The starting design is an antibody Fv against an iron-sulfur cluster assembly accessory protein from an Archaeoglobi archaeon. Every structure and binding change described here comes from computation, with nothing measured.

Target sequence: MVSISEEAIEEIKNVMEAEGLENSYLRIYISGVNCSGVQFGLALDDEVREGDVKTEIGGINVVYEEILEDYLKDIEISVIDTEFGKRFLIKTSSPDFCGSCGGC

Starting design: VH: EVQLVESGGGLVQPGGSLRLSCAASGYTILFYPLNWVRQAPGKGLEWVGRILPVLGDIQYSGKFKGRFTISADTSKNTAYLQMNSLRAEDTAVYYCARQVGVGGGGLDVWGQGTLVTVSS VL: DIQMTQSPSSLSASVGDRVTITCRSSQSLYLPKGLNFLEWYQQKPGKAPKLLIYKASYRQSGVPSRFSGSGSGTDFTLTISSLQPEDFATYYCFQTMSIEGTFGQGTKVEIK

Here is the predicted structure of the unmutated complex.
């Protein structure tokens, strides 16, 4: 369903360890919708709430609301190297997401 | 213990520039969207923009036509609002606010605001 | 962008009254399976806003149970079931469906 690249797993663990947050949950959520489709966000959360799906990917605890499951289908979290350091990316391999702009 | 403190407000002439800071404590700004919201005297709230440092995602209200730039320095746990070509209508209290809650909820922690006055 | 219209712009009420405030968006804020990108905020003079309700109907931690949110799509309501002295304030709705967030113009609740 959700995948995280090996490089992204390592970087997330490094950030969590540096911040003392190894037992936190990586929360995936929808931050809004635009013409390109659904926009995703990442957050740290210390709770699992009613209606959440909890999973573990590469030793990282991941949570998201069950109602988001269809929107999170086949997403991949990765990291890229830039001239200015590492940056996280969220990609979808599902090209049939529709945004608010009316085009599918 | 989670706290946001804005600074850098003051009096500036039209056409001038000002940089606001939002210093965060009690959490890391890396994984939380941080929003700038302003309020002109006697007026309502107006969203300015948002940064999510972990994804490098920065969004702006189109009303400012590129005059404002949002940035963050995660090593200082601080976000910035750079304001250029200031106009009298930019006079407002500027707030920063953390976006959190369960699954990208609302703006749950706000600073107390910093006043920007644009006057000749 | 999405326009947000609150009604009424102001109201006068007494302690103990049931108060309703509505917010209407120019486009749907609904994403299937029950997600609405709508929040309610309370602001007292000289203070920063305070989050009351997110996702249209979820009450933020620490917010009294007399506050409730309802609605879906384009029409939303904030209800205060029994107004208390500390509830005289200005209330704003806020949409986050679009990338550019938008506040309503506010509803001032005053003592009668």
């Amino acid at each position: 369903m959700v995948s995280i690249s090996e490089e992204a797993i390592e970087e997330i663990k490094n950030v969590m360890e540096a911040e003392g947050l190894e037992n936190s949950y990586l929360r995936i959520y929808i931050s809004g919708v635009n013409c390109s489709g659904v926009q995703f966000g990442l957050a740290l959360d210390d709770e699992v709430r009613e209606g959440d799906v909890k999973t573990e990917i590469g030793g990282i605890n991941v949570v998201y609301e069950e109602i988001l499951e269809d929107y999170l289908k086949d997403i991949e979290i990765s990291v890229i190297d830039t001239e200015f350091g590492k940056r996280f990316l969220i990609k979808t391999s599902s090209p049939d997401f529709c945004g608010s702009c009316g085009g599918c | 213990e989670v706290q946001l403190v804005e600074s850098g407000g003051g009096l500036v002439q039209p056409g001038g520039s000002l940089r606001l800071s939002c210093a965060a404590s009690g959490y890391t700004i890396l994984f939380y969207p941080l929003n700038w919201v302003r309020q002109a005297p006697g007026k309502g709230l107006e969203w300015v923009g948002r940064i999510l440092p972990v994804l490098g995602d920065i969004q702006y209200s189109g009303k400012f036509k590129g005059r404002f730039t949002i940035s963050a320095d995660t090593s200082k746990n601080t976000a910035y609002l750079q304001m250029n070509s200031l106009r009298a209508e930019d006079t407002a209290v500027y707030y920063c606010a953390r976006q959190v809650g369960v699954g990208g909820g609302g703006l749950d922690v706000w600073g107390q605001g910093t006043l920007v006055t644009v006057s000749s | 962008d999405i326009q947000m219209t609150q009604s009424p712009s102001s109201l006068s009420a007494s302690v103990g009254d049931r108060v309703t405030i509505t917010c209407r968006s120019s486009q749907s804020l609904y994403l299937p399976k029950g997600l609405n990108f709508l929040e309610w905020y309370q602001q007292k003079p000289g203070k920063a806003p305070k989050l009351l309700i997110y996702k249209a109907s979820y009450r933020q931690s620490g917010v009294p149970s007399r506050f409730s949110g309802s609605g879906s799509g384009t029409d939303f309501t904030l209800t205060i079931s029994s107004l208390q002295p500390e509830d005289f304030a200005t209330y704003y709705c806020f949409q986050t469906m679009s990338i550019e967030g938008t506040f309503g113009q506010g509803t001032k609740v005053e003592i009668k």

Numbering runs sequentially along each chain. H: and L: mark the binder's heavy and light chains, and unprefixed residues belong to the target.

The heavy chain covers a largely hydrophobic surface. In CDR-H1, H:Phe31 rests against Val15, Leu26, Ala43 and Leu44, while in CDR-H2, H:Val54 and H:Leu55 meet Phe88. CDR-H3 reaches Arg27 and Arg49 through H:Val102. On the light chain, L:Leu31 and L:Phe37 lie against Ile30, L:Met97 makes a backbone hydrogen bond with Val33, and L:Lys33 and L:Lys55 form salt bridges with Asp70 and Glu65, respectively.

Each mutant is built from and compared with the parent sequence, the best design so far.

## Mutant 1

Which binds more strongly, the parent sequence or a mutant with H:Gln99→Phe and L:Ile99→Leu?

Prediction: Neither; they look equivalent. H:Phe99 leans on Tyr29, which glutamine only grazed. In CDR-L3, L:Leu99 keeps isoleucine's contacts with Asn34 and Gln39 and adds Gly32. However, L:Leu31 loses Ile30, which may offset these gains. The parent sequence stays.

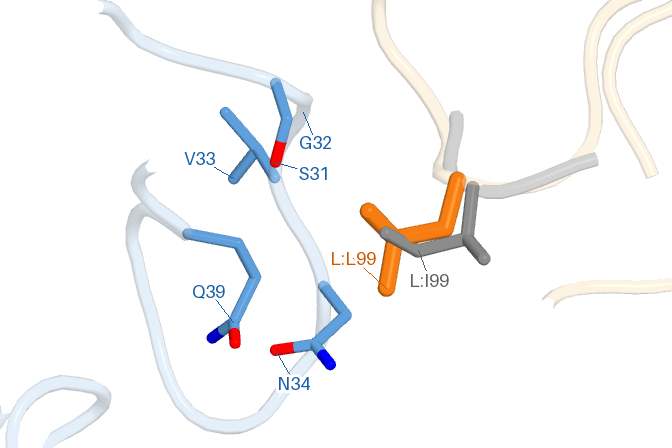
L:Ile99→Leu near Gly32, Asn34 and Gln39, with the old side chain gray, the new one orange and target residues blue. Only one of the repeated predictions is pictured each time, with dashes for its possible hydrogen bonds; a bond that most other predictions lack is treated as absent in the text.

## Mutant 2

True or false: H:Leu52→Trp would cost the binder some binding.

Prediction: True, binding is lost. This CDR-H2 leucine sits loosely by Tyr29, Gly41 and Leu42. Tryptophan only skims Tyr29 and Ser31, and L:Ile99 loses Gln39. The large ring seems to find no pocket to fill.

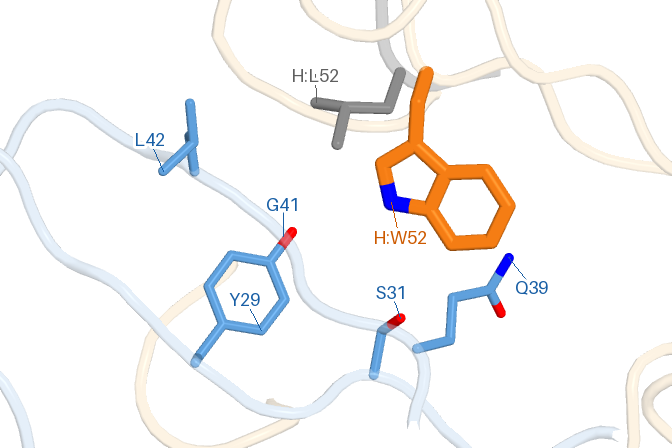
H:Leu52→Trp with Tyr29, Ser31, Gly41 and Leu42.

## Mutant 3

Does L:Leu31→Arg weaken or strengthen the association with the target?

Prediction: It weakens it. This CDR-L1 leucine nestles against Ile30 and Tyr71, whereas arginine finds no lasting partner. A flexible, charged side chain is probably a poor substitute on that nonpolar patch.

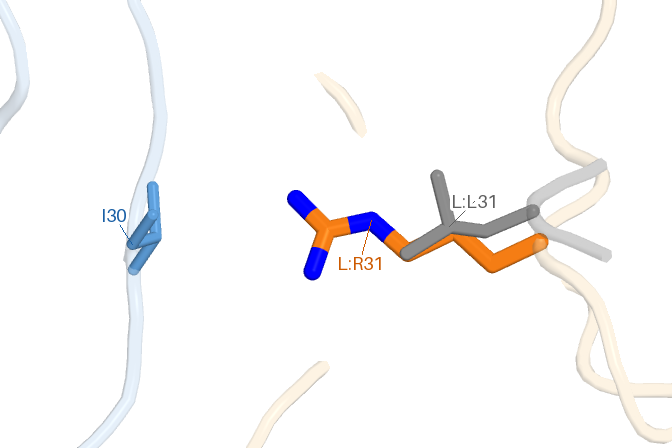
L:Leu31→Arg beside Ile30, with the old binder laid onto the new pose.

## Mutant 4

Is H:Gly103→Lys worse at binding than the parent sequence?

Prediction: No, they are comparable. This CDR-H3 glycine lies at the fringe of Arg27, Tyr29 and Glu65. Lysine rests against Glu65, but no salt bridge appears, so opposite charges alone seem to earn little here. The edit is not kept.

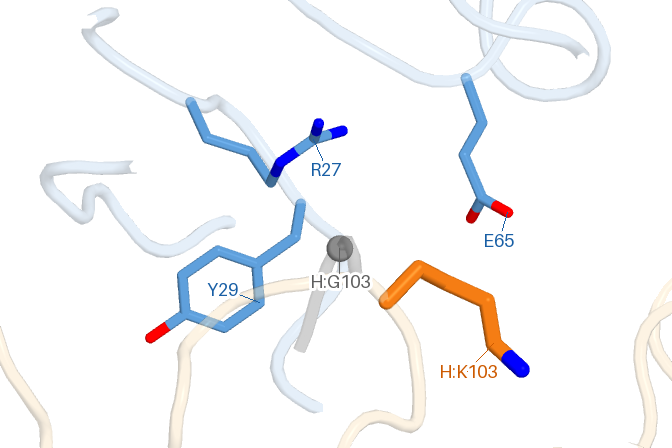
H:Gly103→Lys with Arg27, Tyr29 and Glu65.

## Mutant 5

Rank L:Phe37→Thr plus L:Ile99→Tyr against the parent sequence: which binds more strongly?

Prediction: The parent sequence does. Threonine gives up the phenylalanine's contact with Ile30, and L:Tyr99 keeps Asn34 but not Gln39. L:Leu31 also loses Tyr71, although L:Pro32 picks it up. Uncovering Ile30 is a plausible cost, but either edit could be responsible.

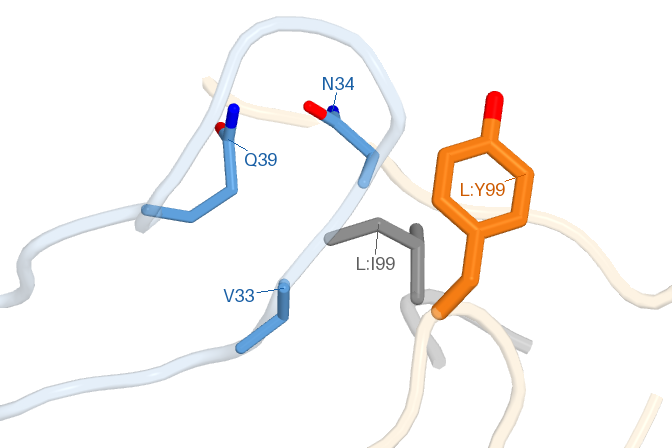
L:Ile99→Tyr with Val33, Asn34 and Gln39.

## Mutant 6

True or false: H:Gly103→Tyr with L:Leu31→His would give up some binding.

Prediction: True, binding drops. H:Tyr103 hydrogen-bonds to Arg27 and Glu65, but L:His31 abandons Ile30 and Tyr71 and merely brushes Glu65. The binder repositions, breaking the salt bridge from L:Lys33 to Asp70. The loss echoes the arginine at L:31, though the tyrosine may share the blame.

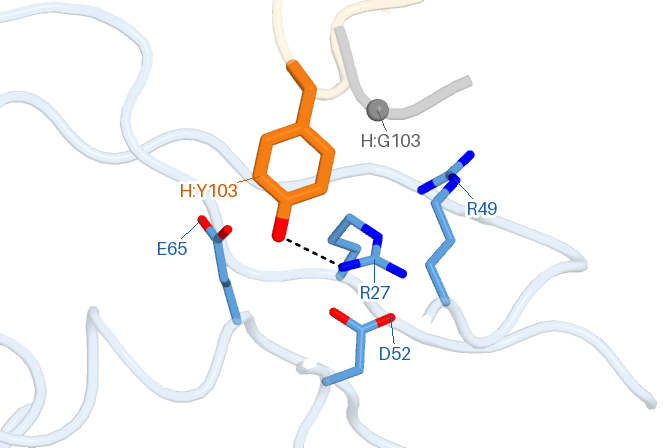
H:Gly103→Tyr near Arg27 and Glu65, with the old binder laid onto the new pose.

## Mutant 7

Do H:Gly101→Leu and L:Ile99→Ala together weaken or strengthen the association?

Prediction: They weaken it. In CDR-H3, H:Leu101 reaches Ala43, where glycine had no stable contact. L:Ala99 falls short of Asn34 and Gln39 and only grazes Val33. That lost contact may outweigh the gain, or the heavy-chain loop may need glycine's flexibility.

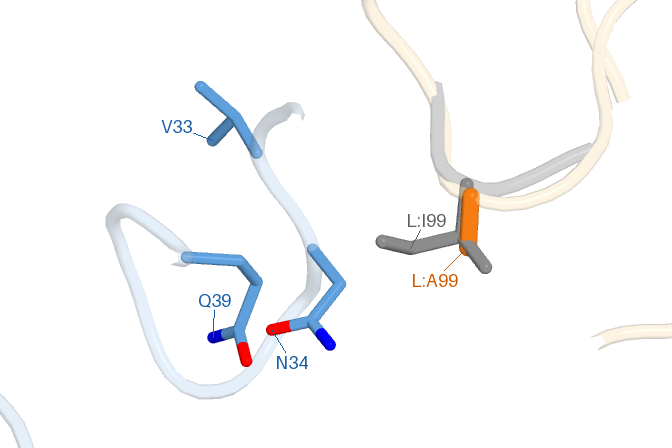
L:Ile99→Ala with Val33, Asn34 and Gln39.

## Mutant 8

Does H:Tyr32→Ala bind less well than the parent sequence?

Prediction: No, it binds better. This CDR-H1 tyrosine lies against Leu44 and hydrogen-bonds to its backbone, while alanine makes no lasting contact. Meanwhile, H:Phe31 gains Leu42 and L:Phe37 gains Gly32, though L:Leu35 loses Ile67. Removing the ring may let neighboring residues settle more favorably. This mutant becomes the parent sequence.

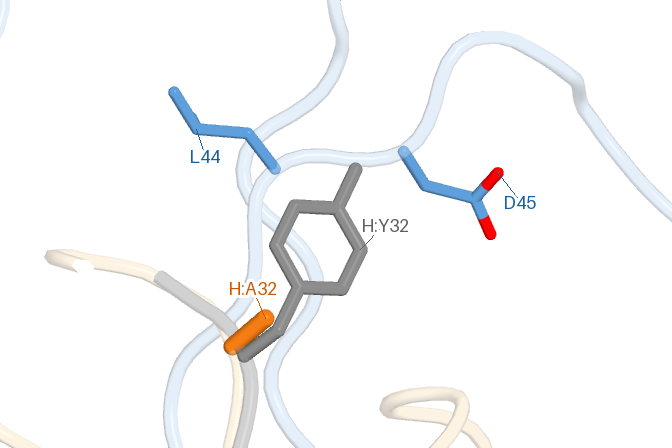
H:Tyr32→Ala beside Leu44 and Asp45.

## Mutant 9

Which binds more strongly, H:Phe31→Leu with H:Leu55→Thr, or the parent sequence?

Prediction: The parent sequence is stronger. H:Leu31 keeps Leu44 and touches Asp45, but lets go of Val15, Leu42 and Ala43. H:Thr55 holds Leu42 and Phe88 without reaching Ile90, and H:Val54 loses its backbone hydrogen bond with Phe88. Both smaller side chains cover less hydrophobic surface, so either could contribute.

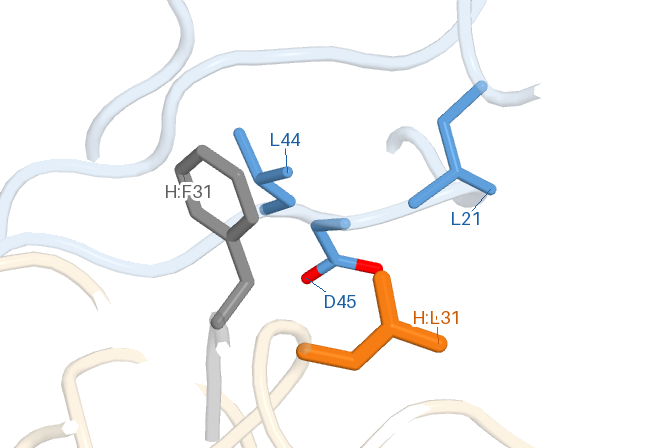
H:Phe31→Leu near Leu21, Leu44 and Asp45, with the old binder laid onto the new pose.

## Mutant 10

True or false: H:Gly104→Asp would sacrifice some binding.

Prediction: True, some is lost. This CDR-H3 glycine makes only glancing contact with Ile30. Aspartate brings a negative charge close to Glu65, and repulsion between the carboxylates is the likely cause.

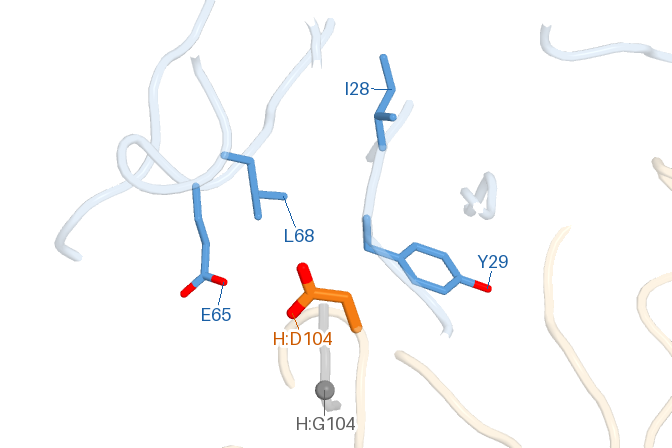
H:Gly104→Asp with Tyr29, Glu65 and Leu68.

## Mutant 11

Does H:Leu55→Glu loosen or tighten the binder's hold?

Prediction: It loosens it greatly. Leucine fits among Leu42, Phe88 and Ile90. Glutamate gives up that packing, leaving a backbone hydrogen bond to Arg87. A carboxylate is costly to strip of water, which probably makes it ill suited to this hydrophobic cluster.

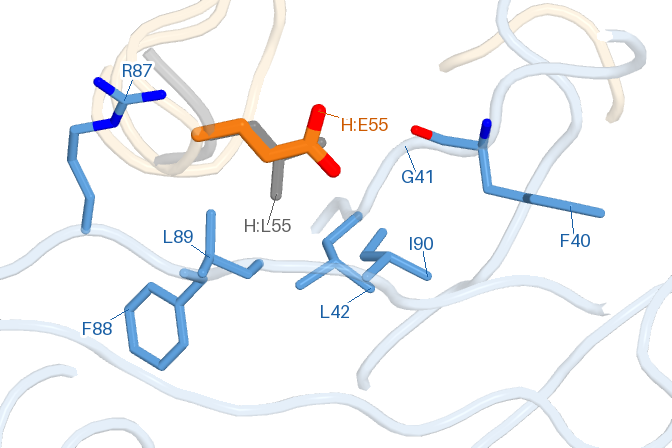
H:Leu55→Glu with Leu42, Arg87, Phe88 and Ile90.

## Mutant 12

Is H:Leu55→Pro a worse binder than the parent sequence?

Prediction: Yes, far worse. Proline touches Leu42 and Phe88 but misses Ile90. The binder sits differently, H:Val54 loses its backbone hydrogen bond with Phe88, and H:Phe31 leaves Leu42. Proline is nonpolar, but its ring restricts the backbone and may distort CDR-H2.

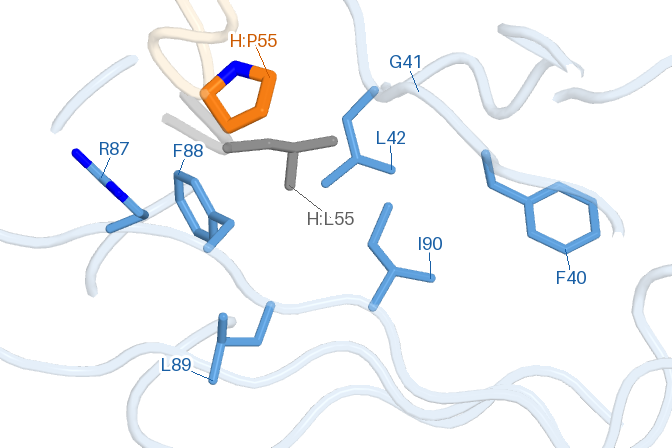
H:Leu55→Pro with Leu42, Phe88 and Ile90.

## Mutant 13

Rank H:Leu55→Ile against the parent sequence: which holds the target more strongly?

Prediction: The parent sequence comes out ahead. Isoleucine keeps Phe88 and Ile90 but loses Leu42, which H:Val54 now touches. It matches leucine in size and branches closer to the backbone, suggesting that shape matters here as well as hydrophobicity.

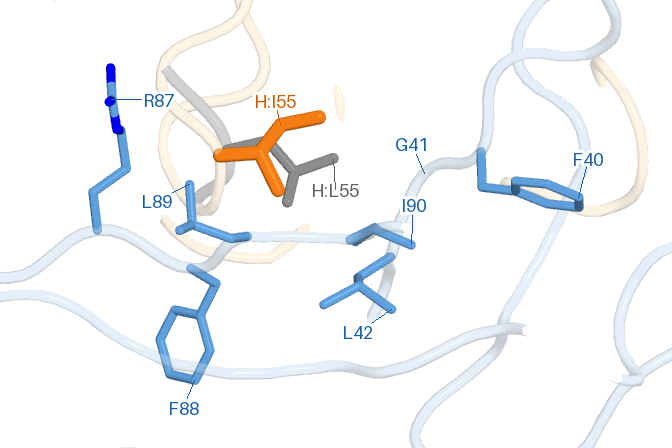
H:Leu55→Ile with Leu42, Phe88 and Ile90.

## Mutant 14

True or false: H:Leu30→Ile plus H:Phe31→Tyr would cost some binding.

Prediction: False; binding is retained at about the same level. H:Ile30 trades Val15 for Leu21. H:Tyr31 leaves Val15, Leu42 and Ala43, hydrogen-bonds to Ser24 and lies along Leu44, Asp45 and Asp46. As the binder moves, H:Val54 loses Phe88, while H:Leu52 gains Tyr29 and Ala43. The exchanges apparently balance, and the parent sequence stays.

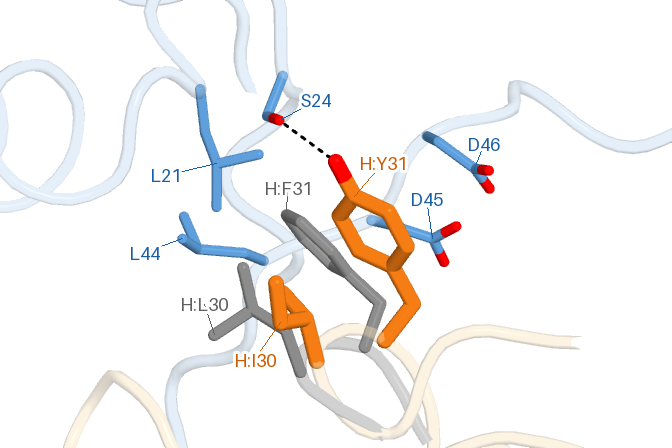
H:Phe31→Tyr and H:Leu30→Ile near Leu21, Ser24 and Leu44, with the old binder laid onto the new pose.

## Mutant 15

Does H:Pro33→Leu weaken or strengthen the association?

Prediction: It strengthens it. This CDR-H1 proline scarcely reaches Tyr29, whereas leucine settles against it, with no contacts lost elsewhere. The longer nonpolar side chain probably fills a gap beside the aromatic residue. The edit joins H:Ala32 in the parent sequence.

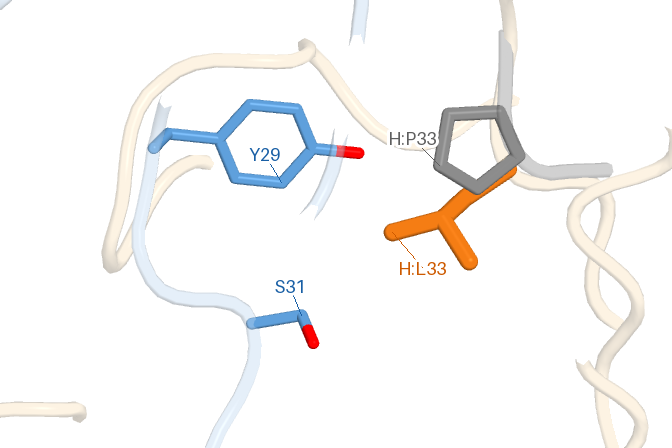
H:Pro33→Leu with Tyr29 and Ser31.

## Mutant 16

Is H:Leu52→Asp worse at binding than the parent sequence?

Prediction: Yes, worse. Leucine now rests on Gly41, and aspartate makes no stable contact in its place. Taken with the tryptophan mutant, this suggests that the site prefers a medium-sized nonpolar side chain.

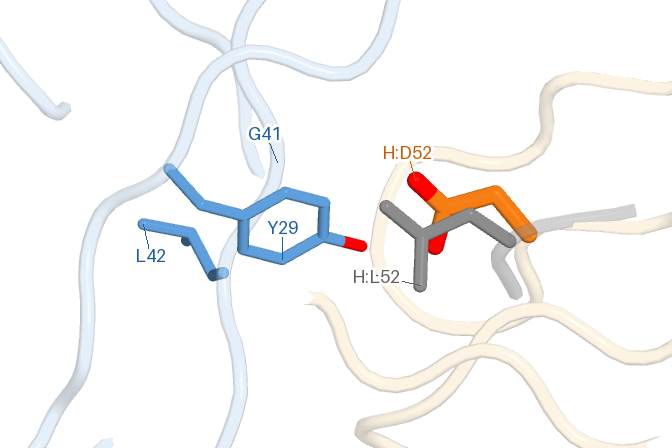
H:Leu52→Asp with Tyr29, Gly41 and Leu42.

## Mutant 17

Which binds more strongly, the parent sequence or H:Thr28→Leu with H:Gly103→Ser?

Prediction: The mutant appears stronger. In CDR-H1, H:Leu28 keeps threonine's contact with Glu19 and extends to Leu21. H:Ser103 sits against Ile30 and hydrogen-bonds to its backbone, where glycine only hovered. H:Phe31 loses Val15 and L:Ile99 loses Val33. Either the added packing or the hydrogen bond could explain the gain, and both edits are kept.

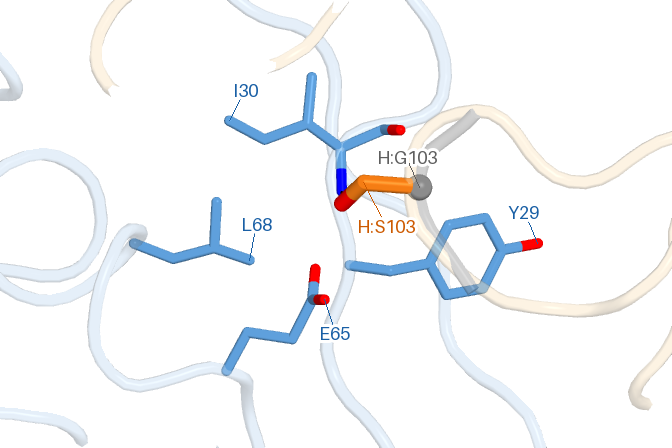
H:Gly103→Ser with Tyr29, Ile30 and Glu65.

## What the target wants

The best design overall carries H:Thr28→Leu, H:Tyr32→Ala, H:Pro33→Leu and H:Gly103→Ser. It is predicted to bind far better than the starting design, and its modelled interface is confident.

Final design: VH: EVQLVESGGGLVQPGGSLRLSCAASGYLILFALLNWVRQAPGKGLEWVGRILPVLGDIQYSGKFKGRFTISADTSKNTAYLQMNSLRAEDTAVYYCARQVGVSGGGLDVWGQGTLVTVSS VL: DIQMTQSPSSLSASVGDRVTITCRSSQSLYLPKGLNFLEWYQQKPGKAPKLLIYKASYRQSGVPSRFSGSGSGTDFTLTISSLQPEDFATYYCFQTMSIEGTFGQGTKVEIK

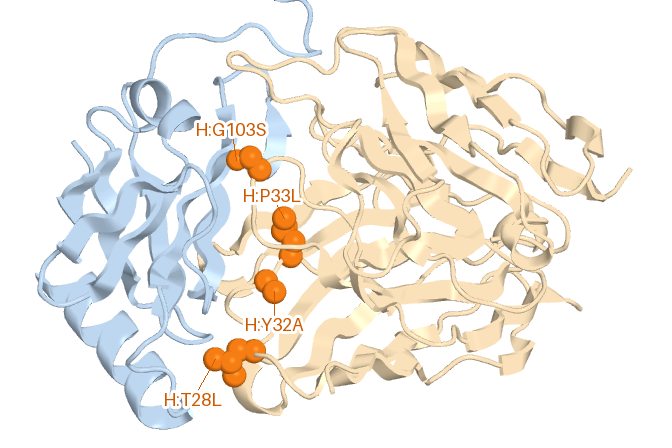
The whole final complex, with the target pale blue, the binder pale orange and side chains that differ from the start as orange spheres.

The predictions favor well-fitted nonpolar side chains on the target's hydrophobic surfaces. Leucine suits H:55 against Leu42, Phe88 and Ile90, H:33 against Tyr29, H:52 over Gly41, and L:31 against Ile30 and Tyr71. H:Phe31 over Leu42, Ala43 and Leu44, L:Phe37 on Ile30 and L:Ile99 by Asn34 complete this packing, although their replacements come only in paired edits. At H:32, small alanine is preferred to tyrosine. Leucine at H:28 and serine at H:103 are favored as a pair.

The best model also has backbone hydrogen bonds from H:Val54 to Phe88 and from L:Met97 to Val33, plus lysine salt bridges to Glu65 and Asp70, though none of these binder residues is tested by an edit.

The predictions argue against charge at H:52, H:55 or L:31, an acid at H:104 beside Glu65, and tryptophan's bulk at H:52. At H:55 they disfavor proline strongly, and even isoleucine falls short of leucine.